A surface that mixes exposed hydrocarbon with many lysines sets a binder two tasks: to cover the nonpolar patch, and to live with the positive charge around it. Such is the largely helical site on this nucleotide modification associated domain-containing protein from Brachyspira, approached here with a 65-residue minibinder. All structures and binding effects described here are predicted by a model, and none has been measured.

Target sequence: MMFKKGYLNMNKEELITNKINSLKCRGKYNLDIKESISNMLFNFTKLKHKILKGNYKVKNNLNKLIHYAVNVSLLKQYNYIGYEDIKNKYEELEKLLIKKNTDYGNSFDKTLDEYGLNIALVRIEDKINRFKNLKDKADHKVDEDLKDTILDIAGYGVLFAIYLENKEDK

Starting binder sequence: NRLSDMTEEERQEEFEKAKKELKEKAKGLDDDEDIIDASAKVYAKFQDVVTFDKMESVLLDLLDR

Predicted structure:
């Protein structure tokens, strides 16, 4: 009948919601912005280094990349962040990813299936490079571009984490 | 004593000292992740002194040995 001995095949939106809920429960709070930026950038460096060496045990690096990107996004706007701020930002990210999945289908997964998972590195690195180019410029218009860029880092991180976790489940 | 109390030149000297200490510490680290983690701590402290690209270049040189 429904859910016999087999496993649930969740649709993409359910996977996004489940991953976001997991991330919301495990985040640290009250990080300073310099620490958060450093950990965001170097967790991407770790992720890339592992994958290019053929090491796909990167769940912790991806979770940290996502978490620190969420923290950087909030700390660009606020001097203090708490649990509710982090929770609300993850809910904002969830809505964005679900809307994009509705508008464009599951194109992220299809692209990785066709061209290889290194495409996820390229997607994230493009946003990382944009962040690095903009973060030191003193301009309020740049701050809005940075907010979108950081949220995209987190978003691609979530999609890549889901992709890898589904491959692990076979 | 604090980085904020220093001139730009003094902050650069502190960074060069920290970079030298990182290179010595890396000689005793077998795991690339430990070298990367140590580099991230230096960058977190010295973001107003060094660009990420410069710090990542230092890291990549350490990983090449």
């Amino acid at each position: 009948m429904m859910f016999k001995k087999g496993y649930l095949n969740m649709n993409k939106e359910e996977l996004i919601t489940n991953k976001i809920n997991s991330l919301k429960c495990r985040g640290k709070y009250n990080l300073d912005i310099k620490e958060s930026i450093s950990n965001m950038l170097f967790n991407f460096t770790k992720l890339k280094h592992k994958i290019l060496k053929g090491n796909y045990k990167v769940k912790n690096n991806l979770n940290k990349l996502i978490h620190y990107a969420v923290n950087v996004s909030l700390l660009k706007q606020y001097n203090y962040i708490g649990y509710e701020d982090i929770k609300n930002k993850y809910e904002e990210l969830e809505k964005l990813l679900i809307k994009k999945n509705t508008d464009y289908g599951n194109s992220f997964d299809k692209t990785l299936d066709e061209y290889g998972l290194n495409i996820a590195l390229v997607r994230i690195e493009d946003k990382i490079n944009r962040f690095k180019n903009l973060k030191d410029k003193a301009d309020h218009k740049v701050d809005e571009d940075l907010k979108d860029t950081i949220l995209d880092i987190a978003g691609y991180g979530v999609l890549f984490a889901i992709y890898l976790e589904n491959k692990e489940d076979k | 004593n604090r980085l904020s109390d220093m001139t730009e030149e003094e902050r650069q000297e502190e960074f060069e000292k920290a970079k030298k200490e990182l290179k010595e510490k890396a000689k005793g680290l077998d795991d690339d992740e430990d070298i990367i983690d140590a580099s991230a701590k230096v960058y977190a402290k010295f973001q107003d002194v060094v660009t990420f690209d410069k710090m990542e270049s230092v890291l990549l040189d350490l990983l090449d040995r």

At the start, the binder's second helix (Ile36, Ser39, Ala40, Tyr43) and third helix (Phe52, Met55, Leu59) surround target Phe42. Around them, binder Glu33, Asp48 and Asp53 form salt bridges with target Lys50, Lys34 and Lys132, respectively. Each variant is compared with its parent, the best design up to that point.

S39G removes the side chain of a serine in the second helix that rests against target Phe42. Predicted binding is much stronger, and this variant becomes the parent. Gly39 has no lasting contact with the target, but binder Glu33 now leans on target Lys46, and binder Leu63 on target His49. Glycine usually costs a helix some stability, so the gain may come from the extra room letting neighboring residues settle against the target.

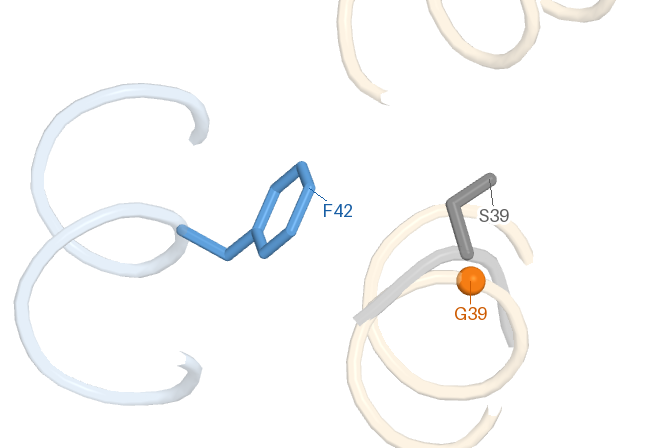
S39G beside target Phe42, with the old side chain in gray, the new residue in orange and the target in blue. Throughout, dashed lines are the polar contacts of just the one model drawn; the text follows the consensus of the predictions, so the two can differ.

Q47S shortens a glutamine in the loop after the second helix, where it lies along target Lys34 and hydrogen-bonds to its backbone. The variant is less likely to bind, by the model, and is set aside. Ser47 only grazes Lys34, and binder Asp32 loses its links to target His49 and Lys53. Serine is probably too short to reach the backbone as glutamine does.

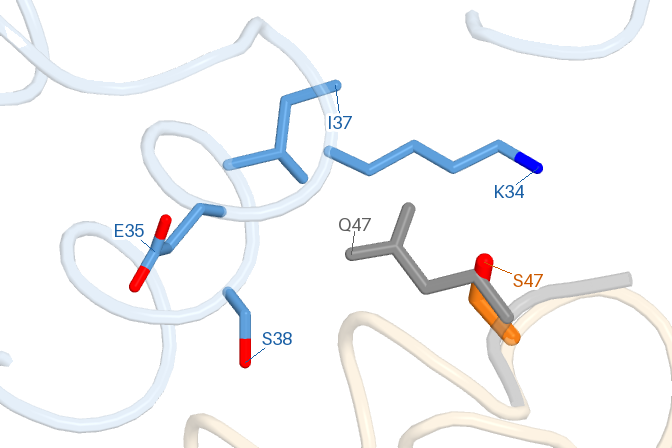
Q47S with target Lys34, Glu35, Ile37 and Ser38.

I36E puts a carboxylate in the second helix in place of an isoleucine that touches target Phe42 and Lys46. Predicted affinity is much lower, and the parent stands. Glu36 still lies against Lys46 but leaves Phe42. Binder Asp32 also parts from target His49 and Lys53, and binder Glu33 no longer packs against Lys46. The likely cost is trading nonpolar cover on an aromatic ring for a charge that forms no salt bridge.

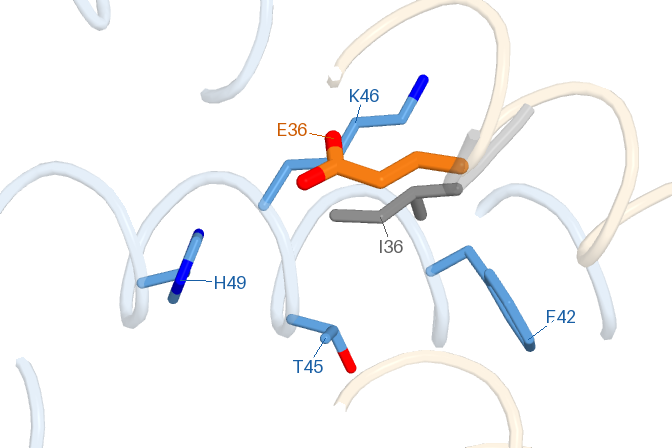
I36E with target Phe42, Thr45, Lys46 and His49.

E33Q+I36V+G39S+Q47S changes the second helix and the loop after it. In the parent, Glu33 pairs with target Lys46 and Lys50 and hydrogen-bonds to target Asn61, Ile36 meets target Phe42 and Lys46, Gly39 has no steady partner, and Gln47 holds target Lys34. The combination is superior by the score, and all four mutations are carried forward.

Gln33 hydrogen-bonds to target Asn43 and Asn61 and lies against target Lys64. Val36 keeps the isoleucine's partners, Ser39 returns to Phe42, and Ser47 just brushes Lys34. Binder Asp32 moves from target His49 and Lys53 to a salt bridge with Lys46, which binder Asp37 gives up. Since Q47S alone is unfavorable and G39S undoes an earlier gain, the changes at 33 and 36 are plausible contributors, but this variant cannot separate their effects.

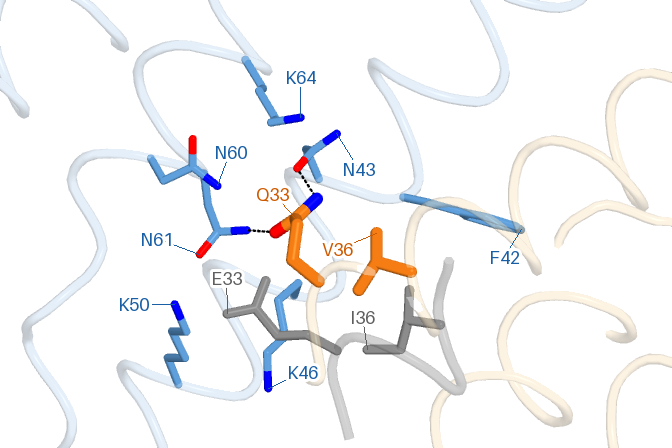
E33Q and I36V with target Phe42, Asn43, Lys46, Lys50, Asn60, Asn61 and Lys64.

Q33K replaces the amide that links target Asn43 and Asn61, next to target Lys64, with a positive side chain. The mutation is computed to be strongly unfavorable and is not kept. Both hydrogen bonds disappear, and Lys33 sits close to the like charge of Lys64. Lost bonding and repulsion probably outweigh a new salt bridge from binder Asp37 to that same lysine.

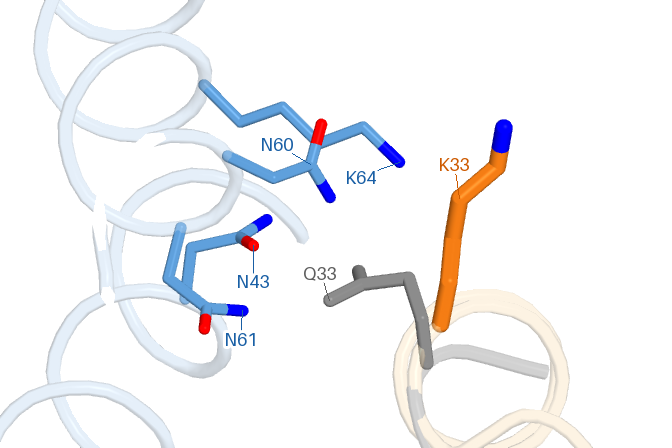
Q33K with target Asn43, Asn60, Asn61 and Lys64.

D32S+A40L+L63N+D64H alters both interface helices. In the second, Asp32 pairs with target Lys46, and Ala40 nestles among target Ser38, Asn39 and Phe42. In the third, Leu63 touches target Lys46 and His49, while Asp64 bonds to target His49 and Lys53. By the model, this variant is far less likely to bind, and it is dropped. It cannot be placed reliably on the target, so its contacts are unknown. Removing two acids and a nonpolar contact while enlarging a central residue may be too much at once.

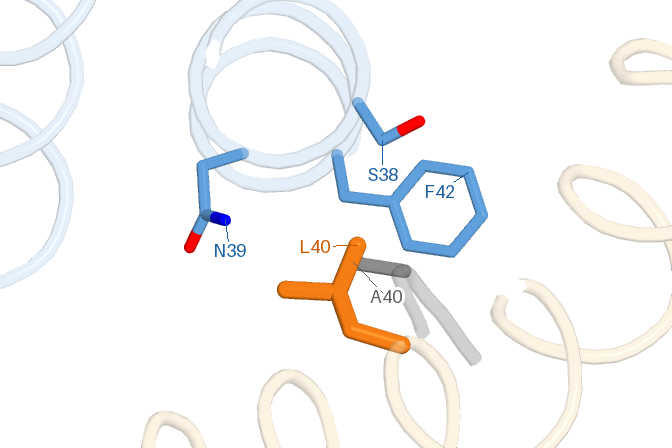
A40L with target Ser38, Asn39 and Phe42.

Q33V puts a short, branched hydrocarbon where glutamine bonds to target Asn43 and Asn61 and touches target Lys64. Predicted binding is much weaker, so Gln33 stays. Val33 finds no stable partner. Binder Val36 gains contact with Asn43, but binder Ala40 leaves target Phe42 and binder Asp53 loses its salt bridge to target Lys132. These distant losses suggest that hydrogen bonds from position 33 help seat the whole binder.

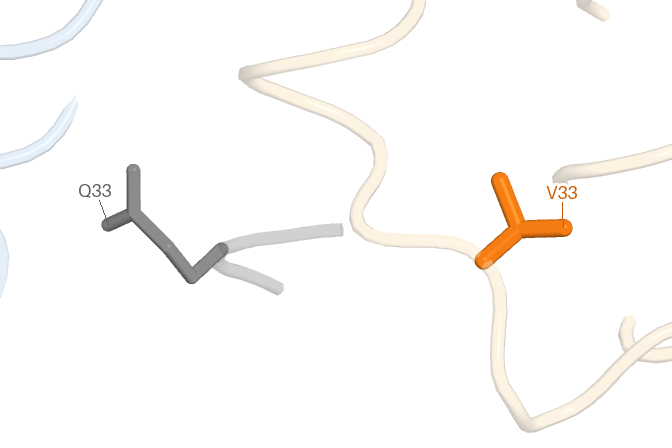
Q33V, with the old binder laid onto the new pose and no target residue near enough to draw.

A40I enlarges the second-helix alanine that touches target Ser38, Asn39 and Phe42 and makes a backbone hydrogen bond to Ser38. Predicted affinity is about the same, and the parent keeps alanine. Ile40 preserves all of these interactions, while contacts fade between binder Gln33 and target Lys64, binder Ser39 and target Phe42, and binder Leu59 and target Thr45. The added bulk seems to fit, perhaps at some expense to its neighbors.

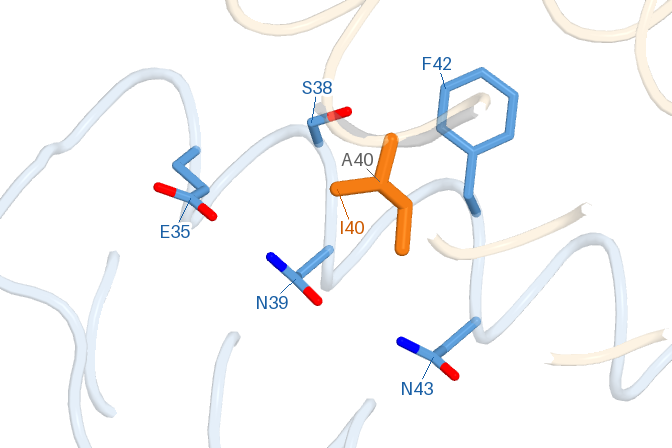
A40I with target Glu35, Ser38, Asn39, Phe42 and Asn43.

F46R exchanges a phenylalanine at the end of the binder's second helix, which has no sustained target contact, for arginine. Predicted affinity is higher, and the variant becomes the parent. Arg46 makes no sustained contact either, and binder Met55 loosens from target Phe42, so the contacts do not explain the gain. One possibility is that a charged side chain suits this spot on the binder better than an aromatic ring.

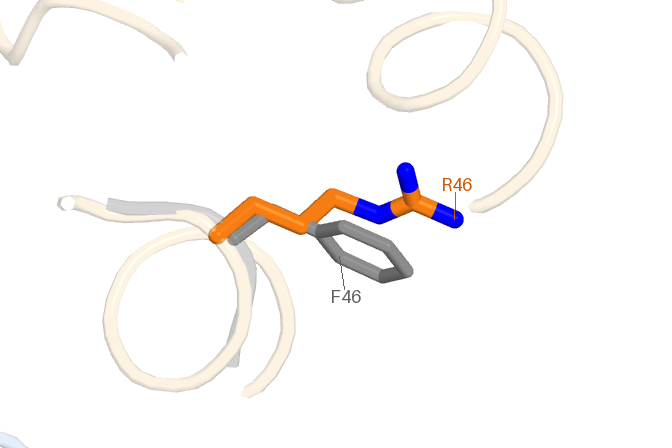
F46R, with no target residue close enough to be shown.

D37N neutralizes a second-helix aspartate that only skims target Asn39 and Lys64. Predicted binding is essentially unchanged, and the mutation is not adopted. Asn37 retains a glancing contact with Lys64. Because the aspartate forms no salt bridge in this parent, its charge probably contributes little.

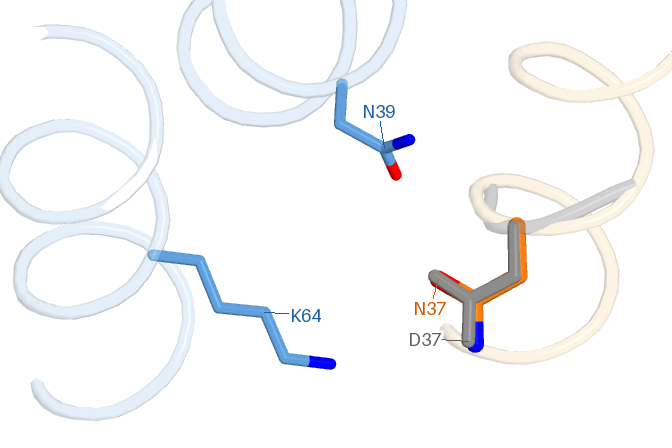
D37N with target Asn39 and Lys64.

A44L+F52V+L59P+D64N changes one residue in the second helix and three in the third. Ala44 touches target Glu35, Phe52 lies among target Leu41, Phe42 and Lys132, Leu59 covers target Phe42 and Thr45, and Asp64 bonds to target His49 and Lys53. The variant is far inferior by the score and is discarded. No trustworthy bound arrangement emerges. Proline is a natural suspect, since it lacks the backbone hydrogen needed within a helix, but none of the four mutations is tested alone.

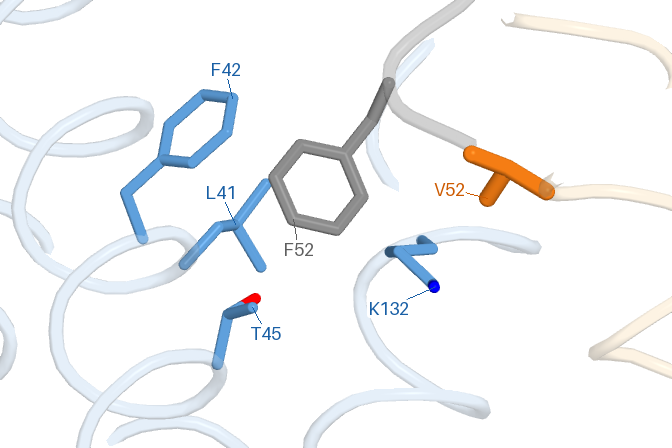
F52V, with the variant laid onto the parent's pose beside target Leu41, Phe42, Thr45 and Lys132.

Q33E restores the starting glutamate in place of the glutamine bonded to target Asn43 and Asn61. The variant is about as likely to bind, by the model, and the parent is retained. Glu33 forms a salt bridge with target Lys50 and hydrogen bonds with target Asn60 and Asn61, while binder Leu59 slips off target Thr45. One polar network apparently substitutes for the other, which cautions against crediting E33Q alone for the earlier combined gain.

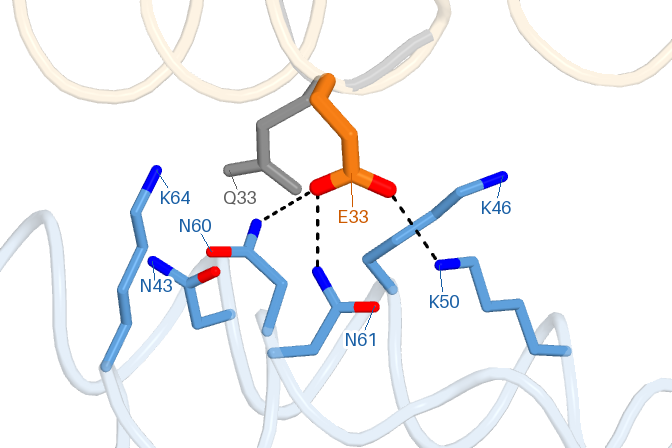
Q33E with target Asn43, Lys46, Lys50, Asn60, Asn61 and Lys64.

E13K+G28N+Q33D+S39A combines two positions with no regular target contact, Glu13 in the first helix and Gly28 in the following loop, with two at the interface. Gln33 bonds to target Asn43 and Asn61, and Ser39 touches target Phe42. The set is computed to be roughly neutral and is not carried forward. Asp33 engages target Lys50, Asn60 and Asn61 as glutamate does, and Ala39 stays against Phe42. Binder Val36 gains target Asn43, while binder Leu59 loses target Thr45. A shorter acid at 33 and loss of the hydroxyl at 39 both look tolerable, though opposing effects could cancel.

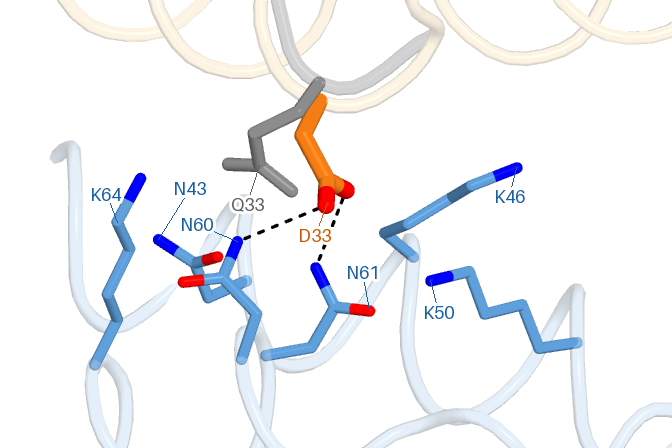
Q33D with target Asn43, Lys46, Lys50, Asn60, Asn61 and Lys64.

D32K reverses the charge of the aspartate that pairs with target Lys46 near the start of the second helix. Predicted affinity is little changed, and Asp32 remains in the parent. Lys32 makes only marginal contact with Lys46, and binder Leu59 again leaves target Thr45. The salt bridge appears dispensable, perhaps because a flexible lysine at this edge can turn its charge toward water.

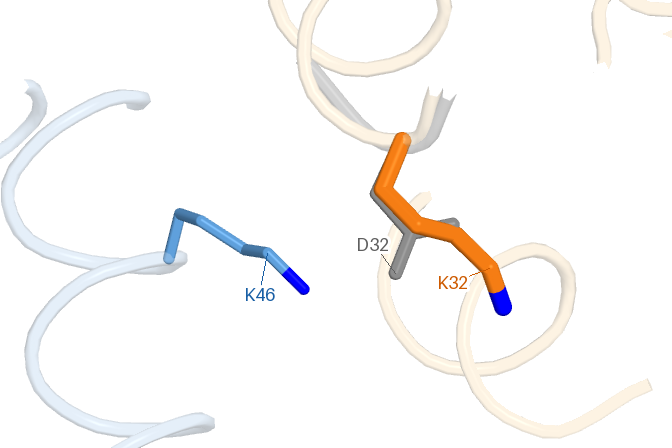
D32K with target Lys46.

A40L+A44G+M55E+L63F makes two changes in each interface helix. Ala40 sits against target Ser38, Asn39 and Phe42, Ala44 meets target Glu35, Met55 lightly brushes target Phe42, and Leu63 rests on target His49. Predicted binding is far weaker, and the parent is unchanged. The model settles on no dependable complex, leaving the cause open. Leu40 appears in both this and an earlier strongly unfavorable set, yet isoleucine is tolerated there, so size alone is a poor explanation. A helix-loosening glycine or a charge near Phe42 could also contribute.

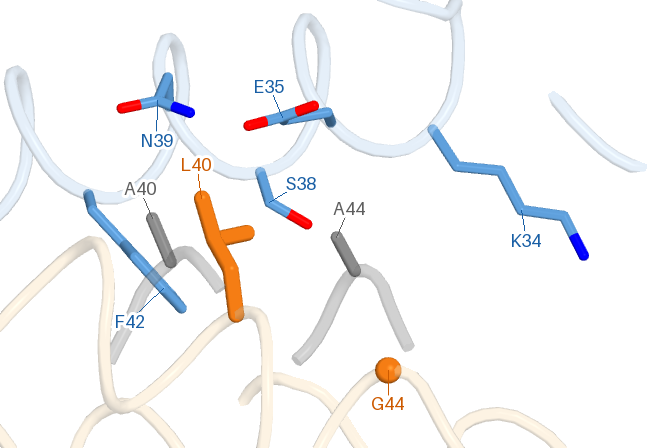
A40L and A44G with target Lys34, Glu35, Ser38, Asn39 and Phe42.

F52L swaps the third-helix ring that contacts target Leu41, Phe42 and Lys132 for a smaller aliphatic group. The mutation is computed to be unfavorable and is left behind. Leu52 reaches the same residues, and binder Ala44 gains contact with target Lys34, but binder Asp53 loses its salt bridge to Lys132. The ring may help hold that lysine where the neighboring acid can reach it.

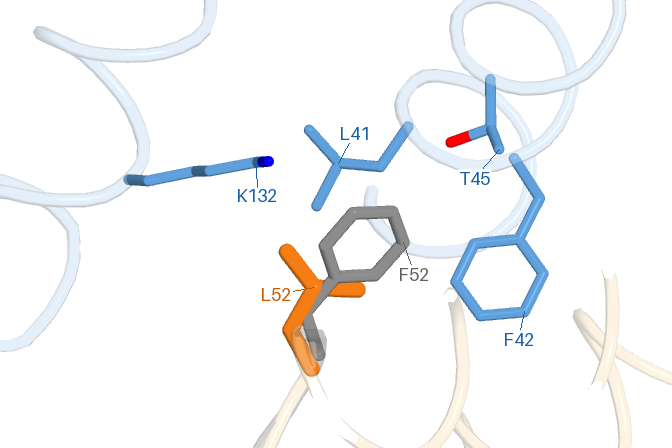
F52L with target Leu41, Phe42, Thr45 and Lys132.

F52D replaces the same ring, set against target Leu41, Phe42 and Lys132, with a small acid. The variant is about level with the parent by the score, and Phe52 is kept. Asp52 touches Leu41 and forms its own salt bridge with Lys132. Both it and binder Ala40 lose Phe42, but binder Met55 closes onto that ring, and binder Ala44 gains contact with target Lys34 and a backbone hydrogen bond to target Ser38. Charge pairing and repacking plausibly offset the missing ring, whereas leucine offers Lys132 no charge.

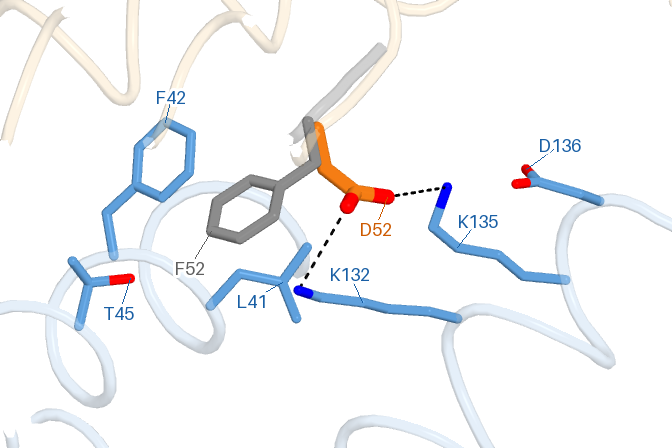
F52D with target Leu41, Phe42, Thr45, Lys132, Lys135 and Asp136.

The best design overall is the parent established by F46R, which differs from the start by E33Q+I36V+F46R+Q47S. Its predicted binding is much stronger than that of the starting binder, and its interface is modelled with confidence.

Final binder sequence: NRLSDMTEEERQEEFEKAKKELKEKAKGLDDDQDIVDASAKVYAKRSDVVTFDKMESVLLDLLDR

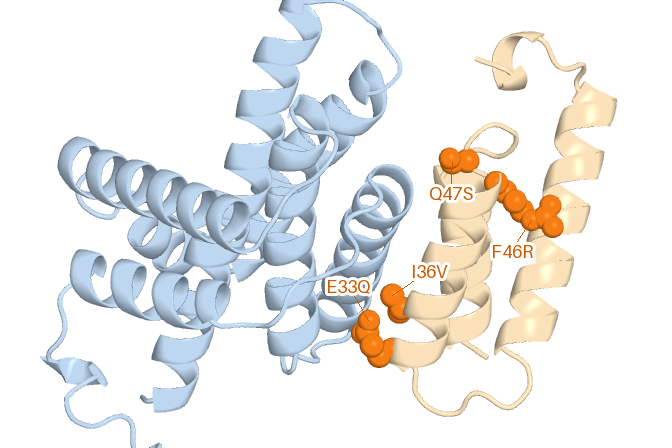
The final complex, with the target in pale blue, the binder in pale orange and the side chains that differ from the start as orange spheres.

The predictions favor a binder that surrounds target Phe42 with a mostly nonpolar face, here Val36, Ser39, Ala40, Tyr43, Phe52 and Leu59. Binder position 36 suits valine or isoleucine, and position 40 accepts alanine or isoleucine. Only small residues are tested at 39, where glycine helps greatly in the starting design but is untested in the final one. At 52, phenylalanine and aspartate both serve, possibly because each allows a salt bridge to target Lys132.

Beside this patch, the predictions favor an amide or acid at binder position 33, able to hydrogen-bond with target Asn61 and a nearby asparagine. Along the third helix, Glu56, Leu60, Leu63 and Asp64 extend the interface over target Thr45, His49 and Lys53, although their individual worth is unresolved. The acids at binder positions 32 and 37 are each replaceable, arginine is preferred to phenylalanine at 46, and glutamine is preferred to serine at 47 when compared alone. The substitutions to avoid are lysine or valine at 33, glutamate at 36 and leucine at 52. Leucine at 40 and proline within the third helix also warrant caution, though the evidence against them comes only from combined mutations.